# Nanobody substitutions against a ubiquitin-like domain-containing protein

The target is a ubiquitin-like domain-containing protein from Sphaeropleales.

Target sequence: MIQLRLRHPNGDIGPFEVVESLTISQVKEVTFSQWPTEGPLSKENPTSASELRILCAGKFLENGKQLKDYRKEMGDPDAGAVVTMHVLVRPAAAGKAAAKDADDAAKQKSGCGCVIC

Starting nanobody, numbered sequentially along the chain: EVQLVESGGGLVQAGGSLRLSCAASGRTSTILYIGWFRQAPGKERTFVARIMWRRDVTYYADSVKGRFTISRDNAKNTVYLQMNSLKPEDTAIYYCAAQLPSNPGDEYAYWGQGTQVTVSS

Modelled complex:
Amino acid sequence: MIQLRLRHPNGDIGPFEVVESLTISQVKEVTFSQWPTEGPLSKENPTSASELRILCAGKFLENGKQLKDYRKEMGDPDAGAVVTMHVLVRPAAAGKAAAKDADDAAKQKSGCGCVIC
Amino acid sequence: EVQLVESGGGLVQAGGSLRLSCAASGRTSTILYIGWFRQAPGKERTFVARIMWRRDVTYYADSVKGRFTISRDNAKNTVYLQMNSLKPEDTAIYYCAAQLPSNPGDEYAYWGQGTQVTVSS
């Protein structure tokens, strides 16, 4: 078990207790579920969990992977440690002709610019 | 920490409708999903539907898509399963369950006692 904190430019979400066997898709679901309805973060309200992108140590995390697959990026945390990652909401209109929600799908479709890992 | 109580089960004719309720109490703010599961006699418990506690995100088993609708009323801390076009194969004990962010994958930590649904032909 670790404590996960998601940092956004407009504020933090969490920390919340998670098991390391969660997939990144599930982490996005938890983060989306806990997204504030008021305050600065509510101005960036995602419409689905798939609009979220999670970064740790400068690396976009892949939906199909588990948190435990990124222990090196998390700094090999002890049980109960607070791990801080970054979260972004994918802008609906930001430079993509076909806005897709999956990081792996976006990586496969986009061969130029910022590719999601 | 989370308590769940199902209600609304009963006997109904094929083609009929029933609405199940799942009342949640305790530390309900920690819930990620409320799910409905069912267990027919002599069979394993199977997933029916789930709804995110704080968002309008729903998932359905293929066998119930288009017939069942899951919904919630957070003011009443209650999740509903509207079951339409019922078939004899829908006969089962129906359970509601709560999944927290600390639960892996498809695991649910808190379970109700179940409510019997019997669909006669």
């Amino acid at each position: 078990m670790i404590q996960l904190r998601l940092r956004h430019p407009n504020g933090d979400i969490g920390p919340f207790e998670v098991v390391e066997s969660l997939t990144i898709s599930q982490v996005k679901e938890v983060t989306f579920s806990q997204w504030p309805t008021e305050g600065p973060l509510s101005k960036e309200n995602p419409t689905s969990a798939s609009e979220l992108r999670i970064l740790c140590a400068g690396k976009f995390l892949e939906n199909g992977k588990q948190l435990k697959d990124y222990r090196k990026e998390m700094g090999d945390p002890d049980a109960g440690a607070v791990v801080t990652m970054h979260v972004l909401v994918r802008p609906a209109a930001a430079g993509k002709a076909a806005a897709k929600d999956a990081d792996d799908a976006a990586k496969q479709k986009s061969g130029c610019g910022c590719v999601i890992c | 920490e989370v308590q769940l109580v199902e209600s609304g089960g009963g006997l109904v004719q094929a083609g009929g409708s029933l609405r199940l309720s799942c009342a949640a109490s305790g530390r309900t703010s920690t819930i990620l999903y409320i799910g409905w599961f069912r267990q027919a006699p002599g069979k394993e418990r199977t997933f029916v539907a789930r709804i995110m506690w704080r968002r309008d995100v729903t998932y359905y088993a293929d066998s119930v898509k288009g017939r069942f609708t899951i919904s919630r009323d957070n003011a009443k801390n209650t999740v509903y399963l509207q079951m339409n076009s019922l078939k004899p194969e829908d006969t089962a004990i129906y359970y509601c369950a709560a999944q927290l962010p600390s639960n892996p994958g498809d695991e649910y930590a808190y379970w109700g006692q179940g409510t019997q649904v019997t669909v006669s032909s």

All structures and binding effects described here are model predictions, and experiments might show something different.

## Tyr33Phe

The Tyr33Phe substitution in the binder's CDR1 is predicted to weaken binding. In the starting design, Tyr33 lies against Glu29 on a target helix and forms a hydrogen bond with it. Phenylalanine retains the ring but lacks the hydroxyl, and the variant cannot be placed reliably on the target. The hydroxyl therefore appears to matter, as befits a good donor facing an acidic residue. The starting design remains the running best.

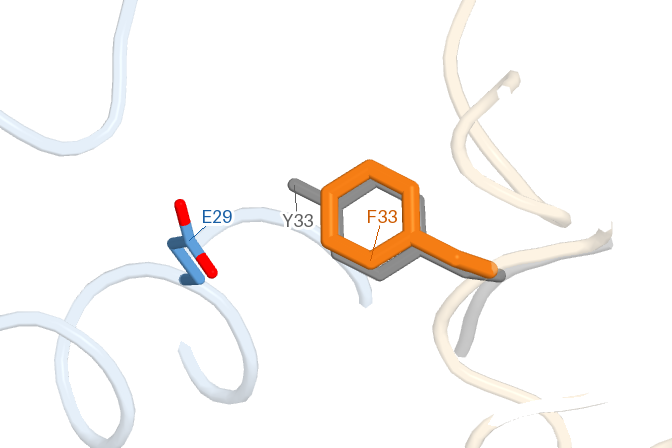
Tyr33Phe beside target Glu29, with the old side chain in gray, the new one in orange and the target in blue. Here and below, any dashes link polar atoms that lie close in one sampled model; the text goes by what most predictions agree on, which may be fewer bonds.

## Tyr33Ile

Isoleucine at the same position is predicted to be severely damaging. The tyrosine's hydrogen bond and packing with target Glu29 give way to an uncertain binding mode. Isoleucine has neither a donor nor a flat ring, and losing both may explain why it fares worse than phenylalanine. Tyr33 stays.

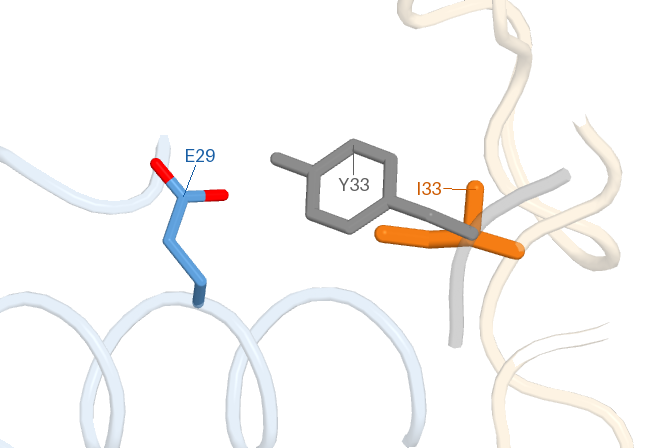
Tyr33Ile near target Glu29.

## Leu32Ile, Pro101Arg, Ser102Arg and Gly105Val

Together, Leu32Ile in CDR1 and Pro101Arg, Ser102Arg and Gly105Val in CDR3 are predicted to weaken binding. In the running best, binder Leu32 and Pro101 both rest on target Val30, while Ser102 meets target Met1 and Gly105 grazes target Gln26. The variant has no dependable pose. Long, charged arginines may be poorly suited to this largely nonpolar patch, but no single substitution can be blamed, and all are dropped.

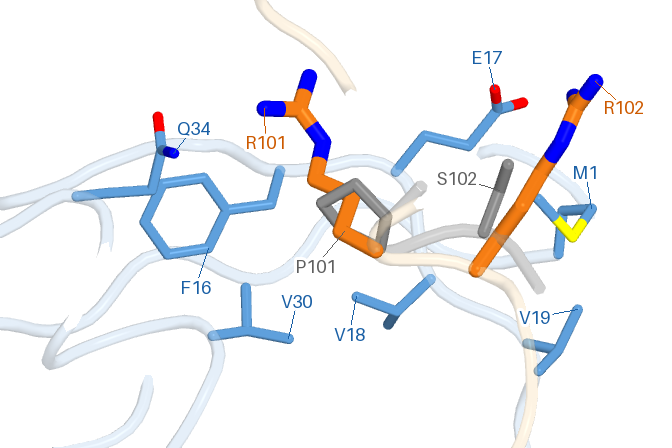
Pro101Arg and Ser102Arg among target residues including Met1, Val19, Val30 and Gln34.

## Leu32Asn, Arg54His, Arg55Lys and Ser102Asp

The variant combining Leu32Asn, Arg54His, Arg55Lys and Ser102Asp is predicted to weaken binding greatly. Binder Leu32 and Ser102 originally contact target Val30 and Met1, respectively. In CDR2, Arg54 hydrogen-bonds to target Gln34, and Arg55 lies on target Phe32 while bonding to its backbone and to target Asn45.

The altered binder finds no convincing placement. Lysine preserves arginine's charge but not its broad, flat array of donors, and asparagine puts a polar group where leucine met a nonpolar one. Either could contribute, as could the other substitutions. The running best is unchanged.

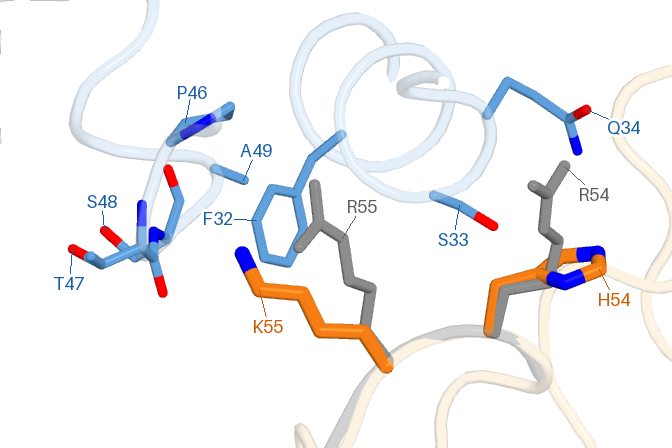
Arg55Lys and Arg54His laid onto the earlier pose, near target Phe32, Ser33, Gln34 and Pro46.

## Tyr33Val

With Tyr33Val, binding is predicted to weaken sharply. Valine is short, branched and unable to reproduce the tyrosine's hydrogen bond to target Glu29, and the complex is no longer modelled with confidence. The replacements at this position suggest that hydrophobic character alone is insufficient, with both ring and hydroxyl contributing. Tyrosine is retained.

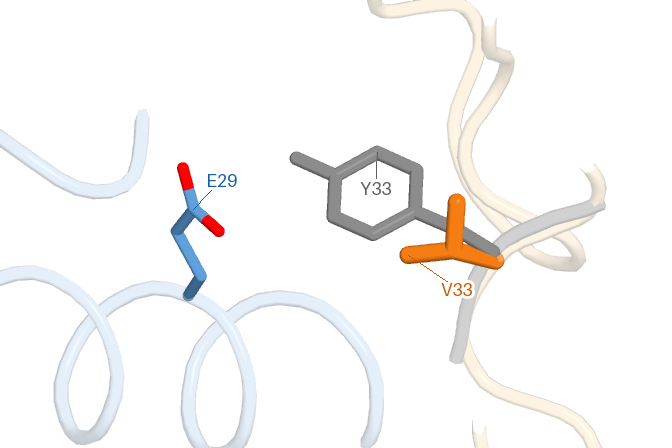
Tyr33Val laid onto the earlier pose, beside target Glu29.

## Gln99Leu

Gln99Leu, in CDR3, is predicted to strengthen binding. Neither residue makes a lasting contact with the target, but the pose shifts. Binder Leu32 gains packing against target Glu29, and the backbone of binder Pro101 forms a hydrogen bond with the backbone of target Val19.

The effect seems indirect: leucine may alter how CDR3 sits against the rest of the nanobody, and thus how its neighbors are presented. This variant becomes the running best.

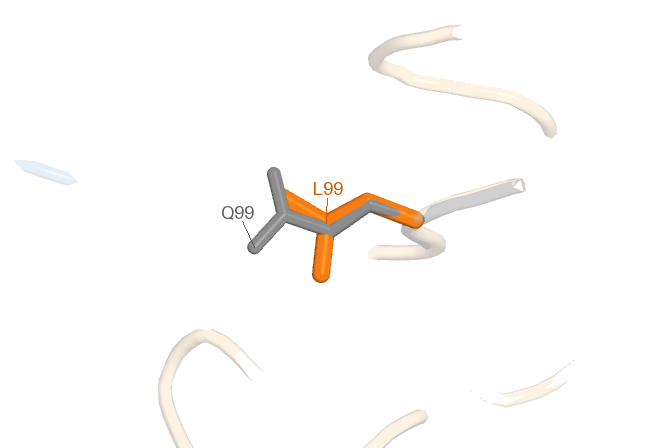
Gln99Leu with the old binder laid onto the new pose and no target residue close enough to be drawn.

## Asp106His

Replacing CDR3 Asp106 with histidine, Asp106His, is predicted to be advantageous. The aspartate contacts Cys114 near the target's C terminus. The histidine, in a shifted pose, lies against target Leu22 and Gln26.

Relief from a negative charge may matter more than these particular contacts, since a carboxylate is costly to shield from water without a complementary partner. His106 joins Leu99 in the running best.

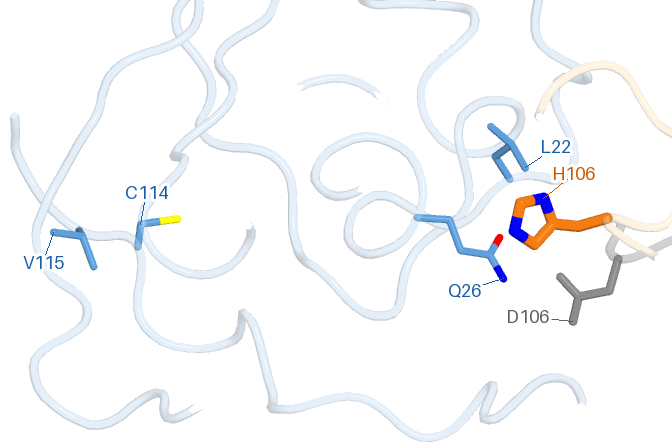
Asp106His with target Leu22, Gln26, Cys114 and Val115.

## Arg54Ala, Arg55Tyr, Tyr59Trp and Pro104Thr

Arg54Ala, Arg55Tyr and Tyr59Trp in CDR2, with Pro104Thr in CDR3, are predicted to be highly damaging. In the running best, binder Arg54 lies against target Ser33 and bonds to its backbone, while Arg55 engages target Phe32 and Asn45. Binder Tyr59 and Pro104 only brush target Glu29 and Val19, respectively.

No trustworthy pose emerges for the variant. Loss of the arginines is the likeliest cause, because they make the most substantial contacts, although the combination does not isolate their effect. None of these substitutions is kept.

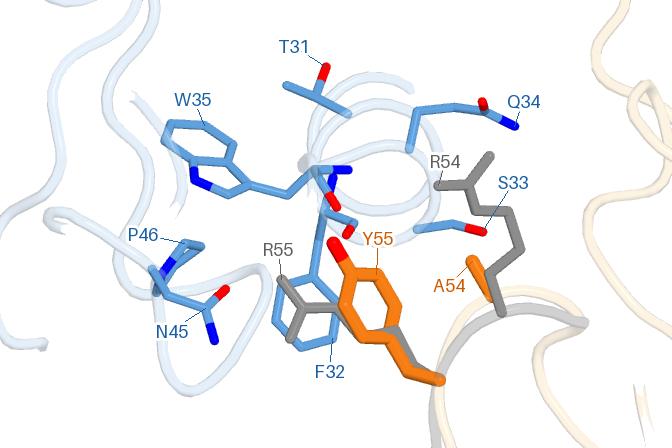
Arg55Tyr and Arg54Ala laid onto the earlier pose, near target Phe32, Ser33, Gln34 and Asn45.

## Thr30Ser, Arg54Asn, Asn103Ser and His106Asp

A variant carrying Thr30Ser, Arg54Asn, Asn103Ser and His106Asp is predicted to weaken binding. The pose moves, and the shorter Asn54 only skims target Ser33 and Gln34, losing the arginine's bond to the Ser33 backbone. Binder Asp106 gives up the histidine's packing on target Leu22 and Gln26 for glancing contact with target Gln26 and Lys109.

Binder position 30 has no persistent contact with either side chain, and position 103 remains at the fringe of target Val19. The substitutions at 54 and 106 are thus the more plausible causes, though their shares are unknown. The running best stands.

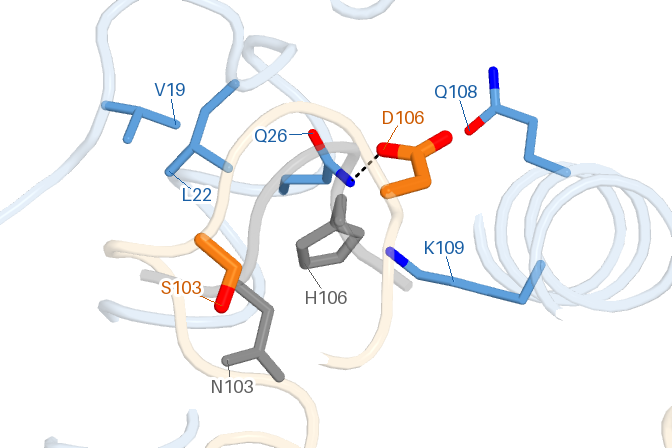
His106Asp and Asn103Ser with target Val19, Leu22, Gln26, Gln108 and Lys109.

## Pro104Ala

On its own, Pro104Ala is predicted to weaken binding. Proline and alanine both make only marginal contact with target Val19, so the contacts do not explain the result. Proline's restraint on the backbone may help CDR3 in this particular sequence context. The running best keeps Pro104.

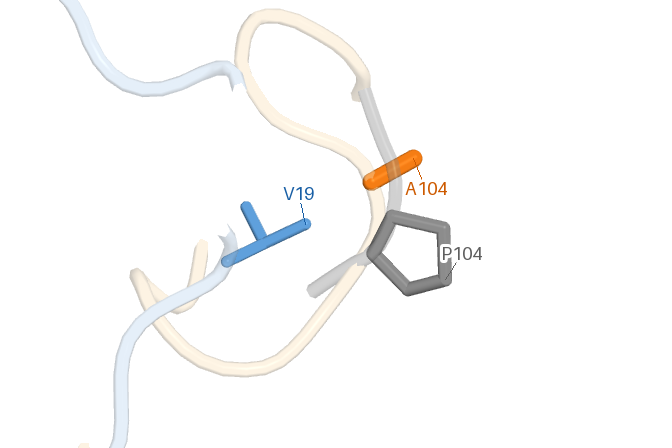
Pro104Ala near target Val19.

## Pro101Leu

The CDR3 substitution Pro101Leu is predicted to be tolerated, leaving binding about the same. Leucine preserves the packing on target Val30 and also reaches target Gln34. The backbone hydrogen bond to target Val19 passes from binder position 101 to Ser102.

Elsewhere, binder Arg55 gains contact with target Ser33 and a bond to the backbone of target Pro46. Against this, binder Leu32 leaves target Val30, Arg54 loses its bond to the Ser33 backbone, and Ser102 no longer rests on target Glu17. Gains and losses appear to cancel, and the substitution is not adopted here.

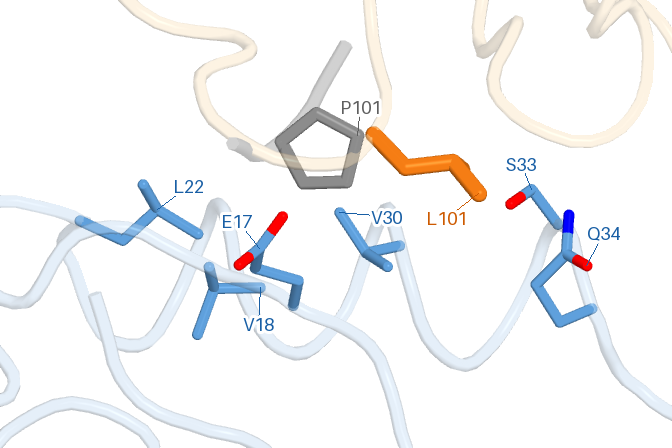
Pro101Leu among target residues including Val18, Val30, Ser33 and Gln34.

## Ser29Tyr

Introducing Ser29Tyr into CDR1 is predicted to weaken binding substantially. Binder Ser29 takes part in a backbone hydrogen bond with target Gln34, whereas the tyrosine makes only slight contact with that residue and the pose shifts. A bulky ring may prevent the close approach that this bond requires. Serine is retained.

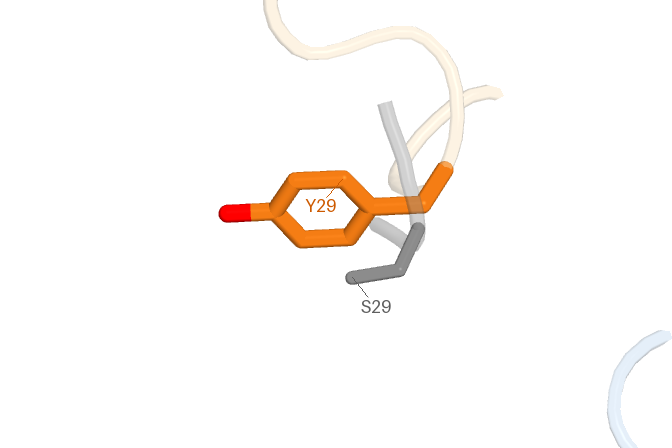
Ser29Tyr, with no target residue near enough to be drawn.

## Thr30Ser, Pro101Leu, Pro104Ala and Glu107Asp

In combination, Thr30Ser, Pro101Leu, Pro104Ala and Glu107Asp are predicted to strengthen binding. The pose shifts, with Leu101 lying across target Val30 and Gln34. Ala104 settles against target Leu22, where the proline only grazed target Val19. Binder Ser102 takes over the backbone bond to Val19 and leaves target Glu17, while His106 exchanges packing on target Gln26 for a hydrogen bond to target Ser21. Binder positions 30 and 107 have no sustained target contact before or after.

Individually, Pro101Leu is predicted to be neutral and Pro104Ala damaging, so context evidently matters. Removing both prolines may let CDR3 fit the nonpolar surface differently, but indirect help from Ser30 or Asp107 cannot be excluded. All four substitutions enter the running best.

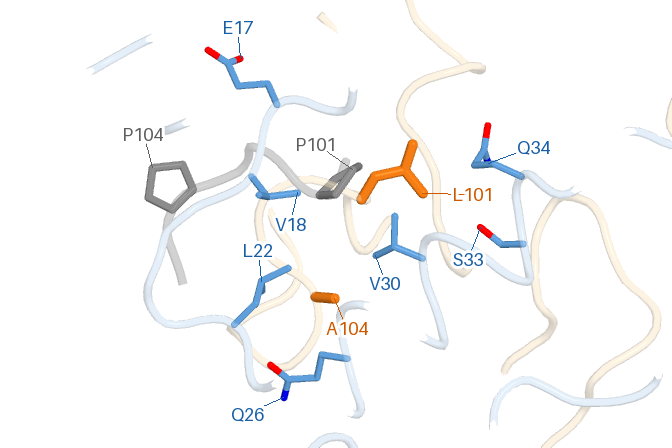
Pro101Leu and Pro104Ala among target residues including Leu22, Gln26, Val30 and Gln34.

## Arg54His

Made alone, Arg54His is predicted to be damaging. Arg54 now both lies along target Gln34 and hydrogen-bonds to it. Histidine keeps the bond but loses the packing, which suggests that arginine's long side chain contributes more than a donor at its tip. Loss of positive charge may also play a part. Arg54 stays.

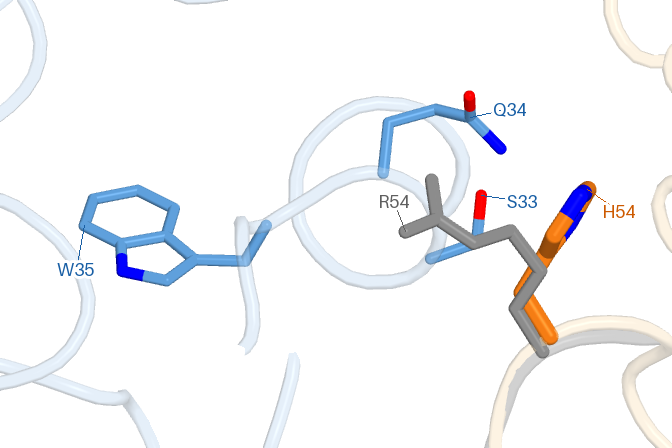
Arg54His beside target Ser33, Gln34 and Trp35.

## His106Asn

His106Asn is predicted to strengthen binding. The histidine's hydrogen bond to target Ser21 disappears, and asparagine makes no stable target contact, so the contacts offer no explanation. Since aspartate, histidine and asparagine fare successively better in their respective backgrounds, a small, uncharged polar residue may simply suit this part of CDR3. Asn106 is carried into the running best.

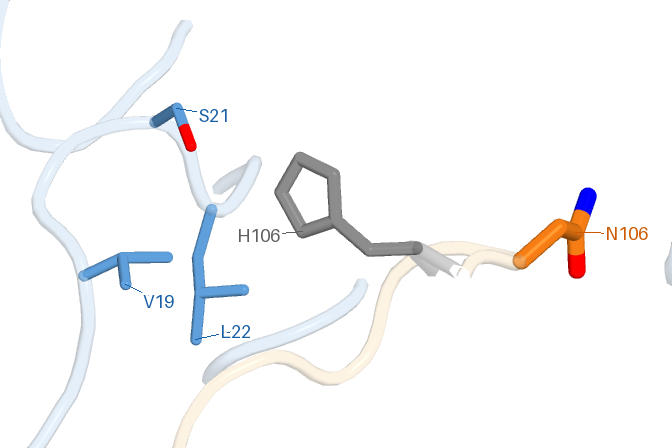
His106Asn near target Val19, Ser21 and Leu22.

## Leu101Thr

For Leu101Thr, the prediction is weaker binding. Threonine still meets target Val30 but no longer reaches target Gln34. Binder Arg54 gains a bond to the backbone of target Ser33, while Tyr33 loses its packing on target Glu29.

Both proline and leucine serve at this position, so length alone is unlikely to be the explanation. Threonine's more polar side chain may cover the helix less favorably. Leu101 is kept.

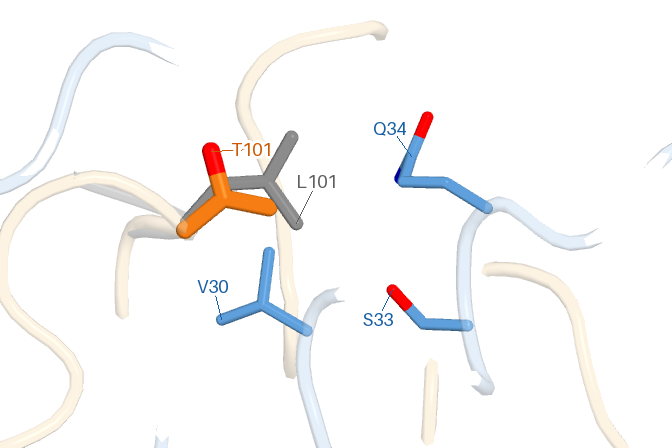
Leu101Thr against target Val30, Ser33 and Gln34.

## Arg55Trp

Arg55Trp is predicted to weaken binding severely. The arginine rests on target Phe32 and forms hydrogen bonds with target Asn45 and with the backbones of Phe32 and Pro46. With tryptophan, the binder's placement becomes uncertain. An indole offers a broad surface but is uncharged and probably cannot bridge these separate acceptors as a guanidinium group does. The running best retains Arg55.

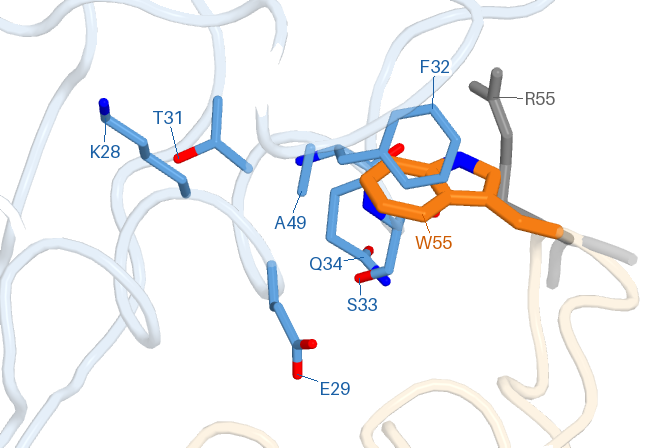
Arg55Trp laid onto the earlier pose, among target residues including Glu29, Phe32, Ser33 and Gln34.

## The resulting design

The best design overall carries Thr30Ser, Gln99Leu, Pro101Leu, Pro104Ala, Asp106Asn and Glu107Asp. It is predicted to bind much more strongly than the starting nanobody, with a confidently modelled interface.

Final sequence: EVQLVESGGGLVQAGGSLRLSCAASGRTSSILYIGWFRQAPGKERTFVARIMWRRDVTYYADSVKGRFTISRDNAKNTVYLQMNSLKPEDTAIYYCAALLLSNAGNDYAYWGQGTQVTVSS

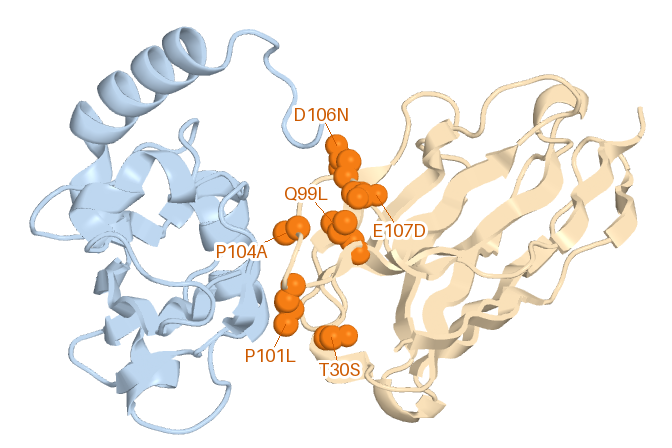
The whole final complex, with the target in pale blue, the binder in pale orange and side chains that differ from the start as orange spheres.

## What this target wants from a binder

The predictions favor a binder that covers the target helix from Glu29 to Gln34 with a mixture of packing and hydrogen bonds. Binder position 33 calls for tyrosine, presenting a ring and hydroxyl to target Glu29. Arginine is preferred at 54, alongside target Gln34, and at 55, where it links target Phe32 to the loop bearing Asn45 and Pro46. Binder Met52 also contacts target Phe32 and Ser33, although it is never varied.

Nonpolar side chains at binder positions 32 and 101 cover target Val30. Further along CDR3, Ser102 pairs its backbone with target Val19, Asn103 rests on the same residue, and Ala104 meets target Leu22. That alanine is favored only in company with the substitutions that arrive with it. Leucine at 99 and asparagine at 106 are predicted to help without lasting target contacts, perhaps by shaping the loop.

The predictions argue against purely hydrophobic replacements for binder Tyr33, histidine at 54, tryptophan at 55, a bulky ring at 29, threonine at 101 and a negative charge at 106.